Minibinder variants against Immunity protein 35 from Flavobacteriales

The target, Immunity protein 35: MKEQALIEQVENYLLDSDTNFVKNSVRYVGVRENHVISNEKPKDYYFLNYDAVADENNQYSTQSYFVLIDKISKKISYILGPQSLEKIEDTE

The starting minibinder: MKLKFEVDIPSPGGEDAESREAARFIFRELKKFLKENPEFGSNFFYVYDRKKGTLTIKVGEIEIEIELRHRPRSAFSAVRAFVERLLRRLRRLR

Backbone model:
């Protein structure tokens, strides 16, 4: 129930942002407490992951991404890839 | 070495979707270039800060910072022209 709501939130975000992700690959990973990212204050996040095609000409090449949802605000705060960090929503 | 650039991007609705699209386009084109020019290094990392409107790319000893400026009358062709200028600048470095 709660996990499915988080999965849907991430799926909707990925669709709205036109992200080429592998269908049905969004998964709930868990909660990490007091997690530090981007040299910001520790916060609790829900962690989800998804897979995306890394190279449009190589369907065998997928990469895993993590989506961090601020546990308090329920907003998607960061998306982490193997060589990338996206700051989506500011955390208080 | 730090290189700083600015690029005007269209913002017809004032939404951040165009900023993210421009950032993804710039990154995708730069990745193609870096694959073809391995002398810059094979390890690169980018940070896209949606709220600041900045895209920072690190490769080897080079840091490229790009400010994505919203301009109401701009067209996406300005982003394509910017990428051509950016890549030309990088070719002159190597």
């Amino acid at each position: 129930m709660k996990e499915q709501a988080l999965i849907e939130q991430v799926e909707n975000y990925l669709l709205d942002s036109d992200t080429n992700f592998v269908k049905n690959s969004v998964r709930y990973v868990g909660v990490r407490e007091n997690h530090v990212i981007s040299n910001e204050k520790p916060k609790d996040y829900y962690f989800l992951n998804y897979d995306a095609v890394a190279d449009e000409n190589n369907q065998y090449s997928t990469q895993s991404y993590f989506v961090l949802i601020d546990k308090i605000s329920k907003k998607i705060s960061y998306i982490l890839g193997p060589q990338s960090l996206e700051k989506i929503e500011d955390t208080e | 070495m730090k290189l700083k650039f600015e690029v005007d991007i269209p913002s017809p609705g004032g939404e951040d979707a165009e900023s993210r699209e421009a950032a993804r386009f710039i990154f995708r084109e730069l990745k193609k270039f870096l694959k073809e020019n391995p002398e810059f290094g094979s390890n690169f990392f980018y940070v896209y800060d949606r709220k600041k409107g900045t895209l920072t790319i690190k490769v080897g000893e080079i840091e490229i910072e790009i400010e994505l400026r919203h301009r109401p009358r701009s067209a996406f062709s300005a982003v394509r022209a910017f990428v051509e200028r950016l890549l030309r600048r990088l070719r002159r470095l190597r």

All structures and binding outcomes here are computer predictions, not measurements.

How does the starting binder respond to R24Y/F44G/F45Y?

Result: The variant ranks lower, and the start remains the running best. In the starting binder, Arg24 on helix 1 hydrogen-bonds to the backbone of target Ser17, loop residue Phe44 bonds through its backbone to target Gln83, and Phe45 on strand 2 rests against target Gln83, Ser84 and Leu85. The variant cannot be placed reliably, so its contacts are unknown and no single replacement can be blamed.

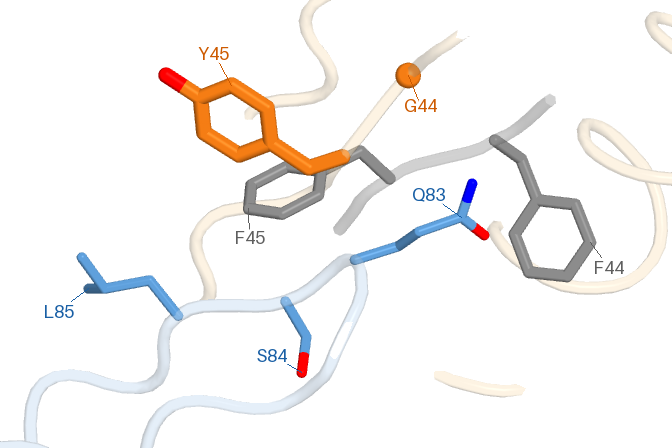
F45Y and F44G near target Gln83, Ser84 and Leu85, with old side chains gray, new ones orange and target residues blue. Here and below, any dashes link polar atoms that lie close in one sampled model; the text goes by what most predictions agree on, which may be fewer bonds.

What is the effect of V47I/K51N?

Result: The ranking is about the same, and neither replacement is kept. On binder strand 2, Ile47 lies against target Leu85 as valine does, a conservative hydrophobic exchange. In the following loop, Asn51 retains lysine's contact with target Asp90 and adds a hydrogen bond to it, with no evident net gain.

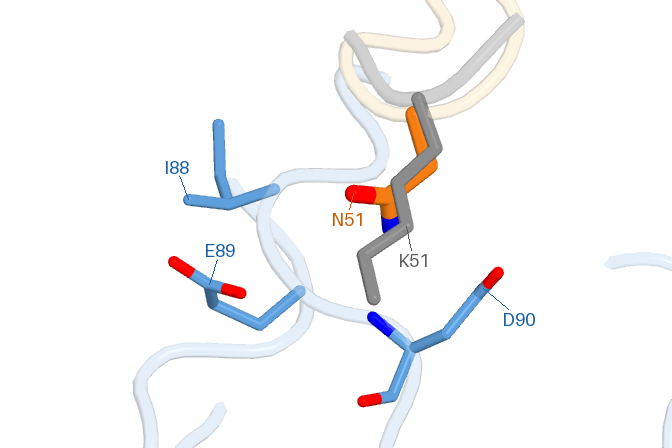
K51N beside target Ile88, Glu89 and Asp90.

Where does R24Y/F45S/Y46Q rank?

Result: It ranks far lower than the start. Binder Tyr46 on strand 2 normally pairs its backbone with target Gln83 and Leu85, contacts Ser84 and hydrogen-bonds to Glu86. No dependable complex emerges for the variant. Removing two neighboring rings may undermine the strand pairing, although the loss of binder Arg24 could also contribute.

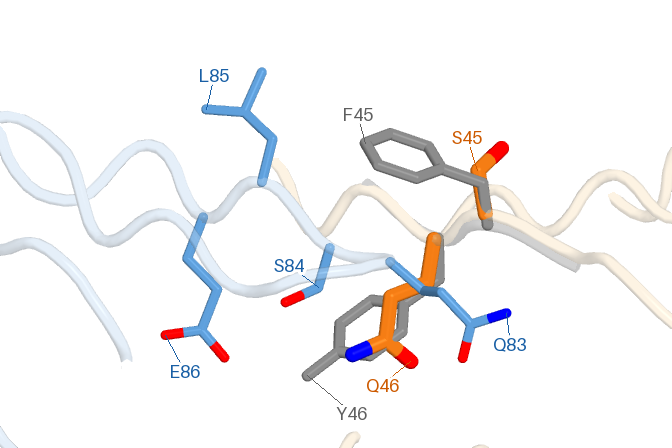
Y46Q and F45S, overlaid on the earlier pose, with target Gln83 through Glu86.

How does R20P/F45V/R50K compare with the start?

Result: It is strongly disfavored by the calculation. Binder Arg20 on helix 1 lies against target Tyr13, hydrogen-bonds to Ser17 and Thr19, and forms a salt bridge with Glu86. Binder loop residue Arg50 pairs its backbone with target Lys87, contacts Ile88 and forms a salt bridge with Glu89. The variant's placement is uncertain. Proline cannot reproduce arginine's bonds and tends to disrupt helices, making it a plausible but unproven cause.

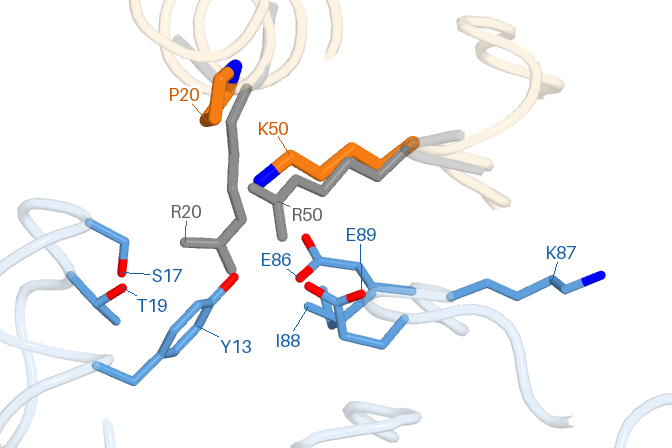
R20P and R50K, overlaid on the earlier pose, near target Tyr13, Ser17, Glu86 and Glu89.

What happens with Y46Q/V47W?

Result: The variant is predicted to bind far worse than the start and has no trustworthy pose. Both replacements sit in the binder strand that runs along target Gln83 to Glu86. Glutamine gives up the ring of Tyr46, while tryptophan may be too bulky where Val47 meets target Leu85. Their effects cannot be separated.

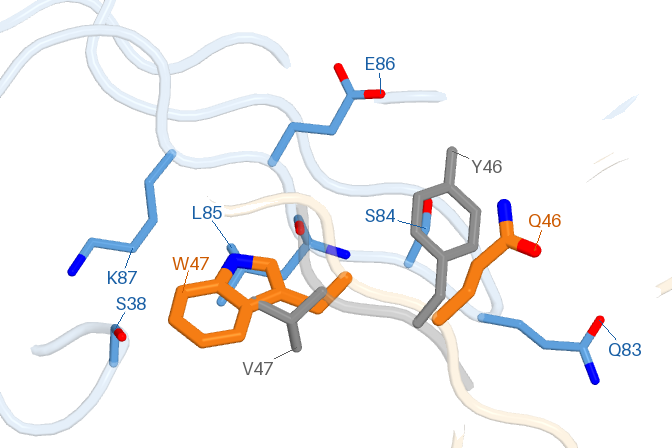
Y46Q and V47W, overlaid on the earlier pose, with target Ser38 and Gln83 through Lys87.

How does F45V/A81R fare?

Result: The predicted effect is negative, so the start stays. Binder Ala81 on helix 2 has no consistent target contact, whereas Phe45 covers target Gln83 to Leu85. Valine may cover that stretch less well, or arginine may disturb the binder itself, but the modelled complex is too uncertain to tell.

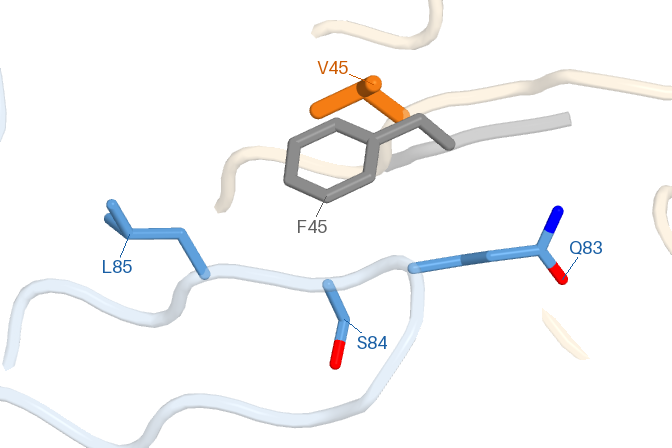
F45V beside target Gln83, Ser84 and Leu85.

What does E21R do on its own?

Result: It is computed to be favorable, and this variant becomes the running best. Binder Glu21 on helix 1 makes no lasting target contact, and Arg21 only grazes target Asp18. So faint a contact explains little, though exchanging a negative charge for a positive one may suit this acidic neighborhood.

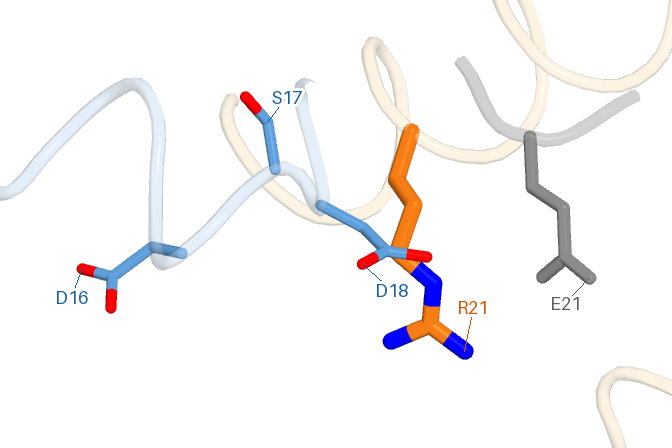
E21R near target Asp16, Ser17 and Asp18.

With Arg21 in the binder, what is the effect of Y46F/V47A?

Result: The pair ranks lower than the running best. Phenylalanine lacks the hydroxyl with which binder Tyr46 can hydrogen-bond to target Glu86, and alanine shortens Val47, which here only brushes target Leu85. Alanine also favors strands less than valine does. Any of these could matter, but the new contacts cannot be assigned reliably.

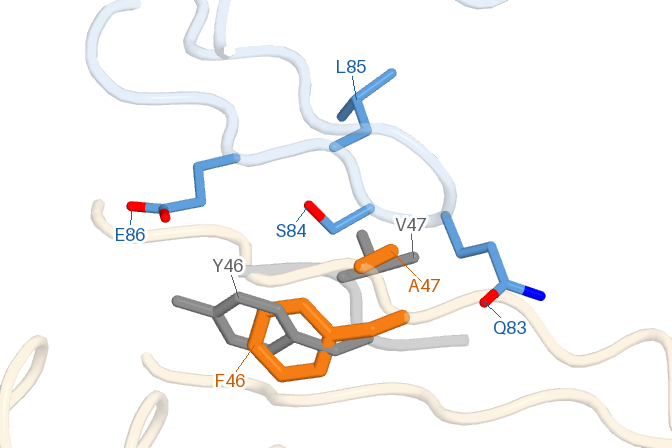
Y46F and V47A alongside target Gln83 through Glu86.

How does the calculation treat R21P/V47K/R50T?

Result: The variant is heavily disfavored, and its position on the target is unresolved. Proline may distort binder helix 1, lysine puts a charge near hydrophobic target Leu85, and threonine cannot keep the salt bridge from binder Arg50 to target Glu89. Each is a possible cause, and none is isolated.

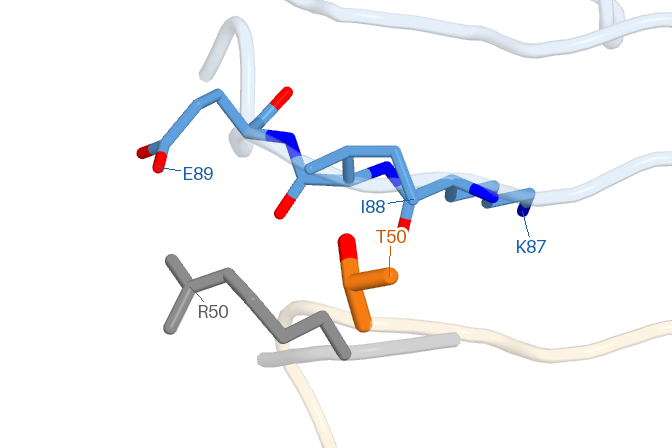
R50T, overlaid on the earlier pose, with target Lys87, Ile88 and Glu89.

What follows from R50Y alone?

Result: It is predicted to bind worse and is not kept. Binder Tyr50 preserves the backbone pairing with target Lys87 and the packing against Ile88. It gains a hydrogen bond to target Glu86 but loses the salt bridge to Glu89 and a bond to the Ile88 backbone. Elsewhere, binder Arg24 gains a bond to target Thr19, while binder Tyr48 comes away from target Glu86. The losses apparently outweigh the gains, though which matters most is unclear.

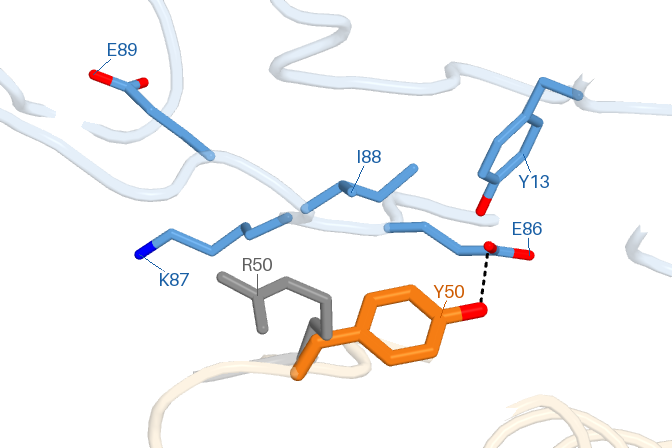
R50Y with target Tyr13 and Glu86 through Glu89.

Where does F45N/Y46R/R50M stand against the running best?

Result: It is computed to be unfavorable, and it adopts a different pose. The backbone at binder position 46 now pairs with target Lys87 and Glu89 instead of Gln83 and Leu85, and its arginine forms salt bridges with target Glu86 and Asp90. Binder Asn45 meets target Lys87, while binder Met50 reaches target Thr91 and Glu92. The strand has slid along the target, and the new salt bridges seem not to make up for the original pairing.

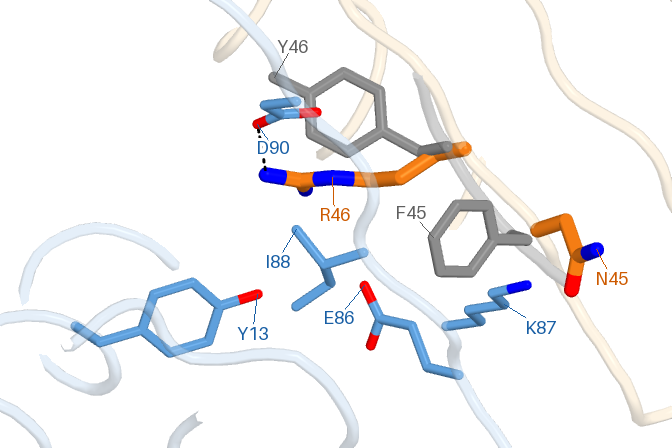
Y46R and F45N, with the old binder overlaid on the new pose, near target Glu86, Lys87, Ile88 and Asp90.

What is predicted for R20M/Y48D/K51A?

Result: The predicted effect is strongly negative, with no reliable placement. Methionine cannot supply the polar network of binder Arg20, and alanine removes the salt bridge from binder Lys51 to target Asp90. Binder Tyr48 on strand 2 pairs its backbone with target Leu85 and Lys87 and leans on Glu86, so an aspartate there may be repelled. All three could share responsibility.

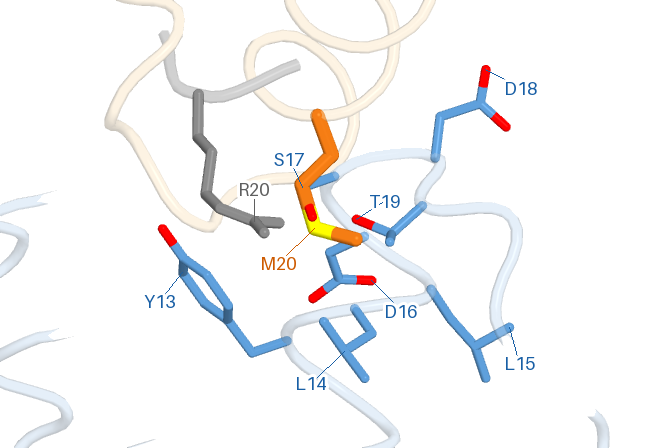
R20M, overlaid on the earlier pose, with target Tyr13 through Thr19.

How does D16E/R21F compare?

Result: The predicted effect is roughly neutral, and the running best keeps Asp16 and Arg21. Binder loop residue Asp16 skims target Tyr13 and Ile88, while Glu16 skims only Tyr13. Binder Phe21 loses arginine's faint contact with target Asp18. This hints that removing Glu21 matters more than having arginine there, although the accompanying replacement clouds the comparison.

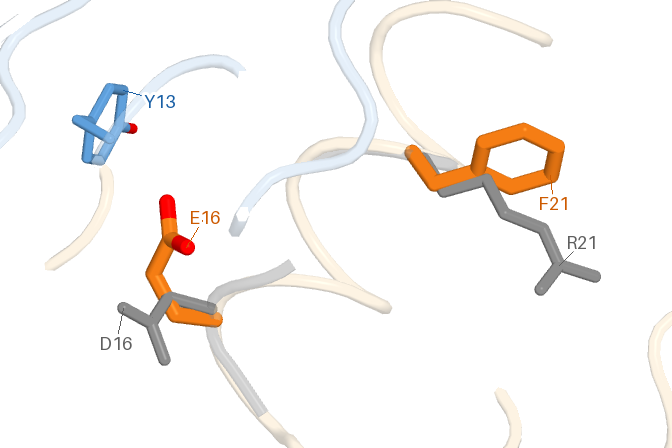
D16E and R21F, with the old binder overlaid on the new pose, and target Tyr13.

What does F44P/R50W do?

Result: The variant ranks higher and becomes the running best. Binder Pro44 retains the backbone bond to target Gln83. Binder Trp50 still pairs with target Lys87 and rests on Ile88, but gives up arginine's salt bridge to Glu89 and its bond to the Ile88 backbone. Target Gln83 gains packing from binder Phe27 and a hydrogen bond from binder Lys31. Proline may stiffen its loop and tryptophan may offer a broader packing surface, but the credit belongs to the pair.

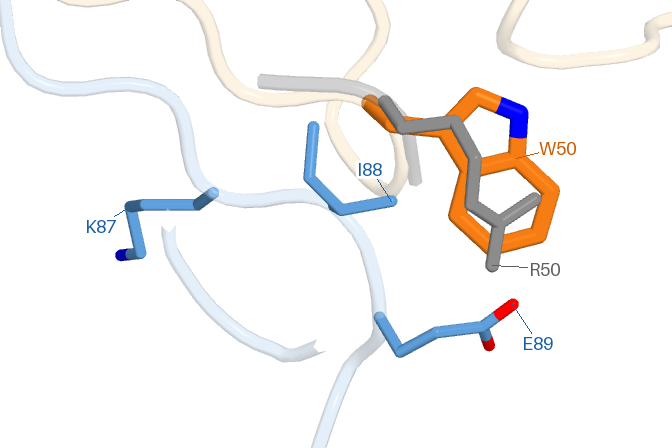
R50W beside target Lys87, Ile88 and Glu89.

Made from this running best, how does R20L/P44L/Y48T fare?

Result: It is predicted to bind much worse, and no credible pose is found. Leucine cannot replace the bonds from binder Arg20 to target Ser17, Thr19 and Glu86, and threonine lacks the ring that binder Tyr48 lays against target Glu86 and Ile88. These losses probably matter, though removing binder Pro44 may contribute too.

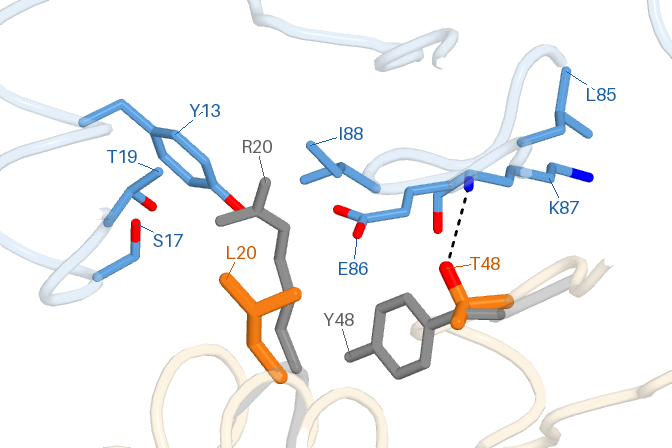
R20L and Y48T near target Tyr13, Ser17, Thr19, Glu86 and Ile88.

What is the outcome of F45L/V47I/K51R?

Result: It is favored by the calculation and becomes the running best. The pose shifts, with binder Leu45 against target Gln83 and Ser84 but no longer Leu85, which binder Ile47 still covers. Whereas binder Lys51 contacts only target Asp90, Arg51 forms a salt bridge with target Glu40, hydrogen-bonds to Tyr78 and the backbones of Ser77 and Ile88, and lies against Tyr78 and Lys87. Arginine's several hydrogen-bond donors may explain the gain, but that replacement is not tested alone.

Elsewhere, binder Glu15 gains a bond to target Tyr13 while approaching the like-charged Glu86. Binder Arg20 exchanges its hydrogen bond to target Ser17 for packing, and binder Phe27 and Lys31 lose their contacts with target Gln83.

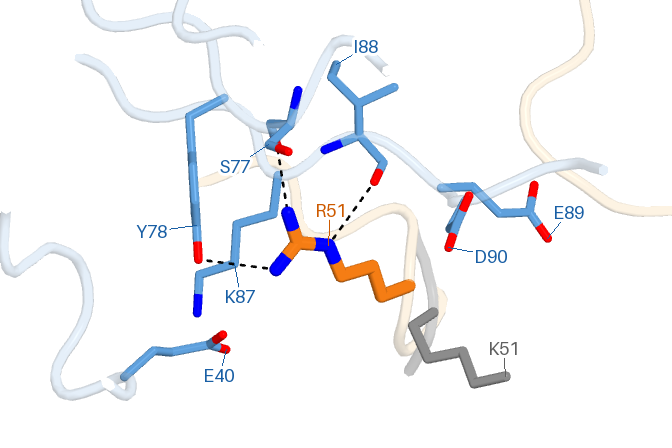
K51R among target Glu40, Ser77, Tyr78, Lys87, Ile88 and Asp90.

The overall best design carries E21R/F44P/F45L/V47I/R50W/K51R. It ranks far higher than the start, and its interface is predicted with confidence.

Its sequence: MKLKFEVDIPSPGGEDAESRRAARFIFRELKKFLKENPEFGSNPLYIYDWRKGTLTIKVGEIEIEIELRHRPRSAFSAVRAFVERLLRRLRRLR

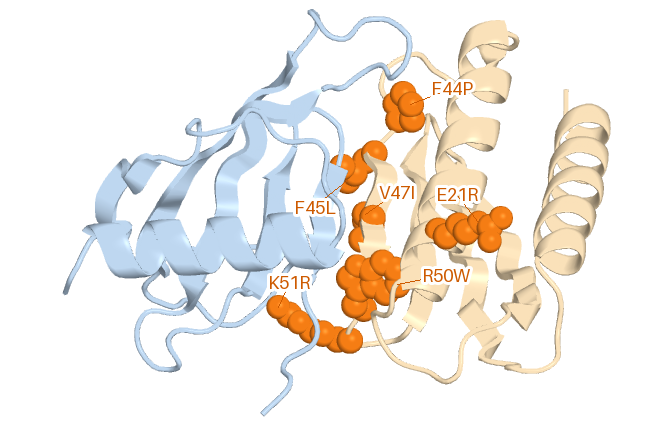
The whole final complex, with the target pale blue, the binder pale orange and side chains that differ from the start as orange spheres.

The predictions favor a binder that lays a strand along target Gln83 to Lys87, paired through the backbones of binder positions 46, 48 and 50. Tyrosine is preferred at 46 and 48, since every variant replacing either ranks lower, although always with other replacements present. Hydrophobic side chains complete the strand: leucine or phenylalanine at 45 against target Gln83 and Ser84, and isoleucine or valine at 47 against target Leu85.

Around that strand, the favored binder has Pro44 together with Trp50, which in the final model spreads over target Glu86 to Glu89. Arginines reach the target's acidic and polar groups: binder Arg20 to target Glu86 and Tyr13, Arg24 to the target Ser17 backbone, Arg28 to target Glu56, and Arg51 to target Glu40 and Tyr78. Binder Asp49 supplies the opposite charge for target Lys87.

On the evidence of single replacements, the calculation disfavors glutamate at binder position 21 and tyrosine at 50, each relative to arginine. The combined variants suggest, less firmly, avoiding proline in helix 1, the loss of Arg20 or Arg24, small or polar side chains at 45, and very small, very bulky or charged ones at 47.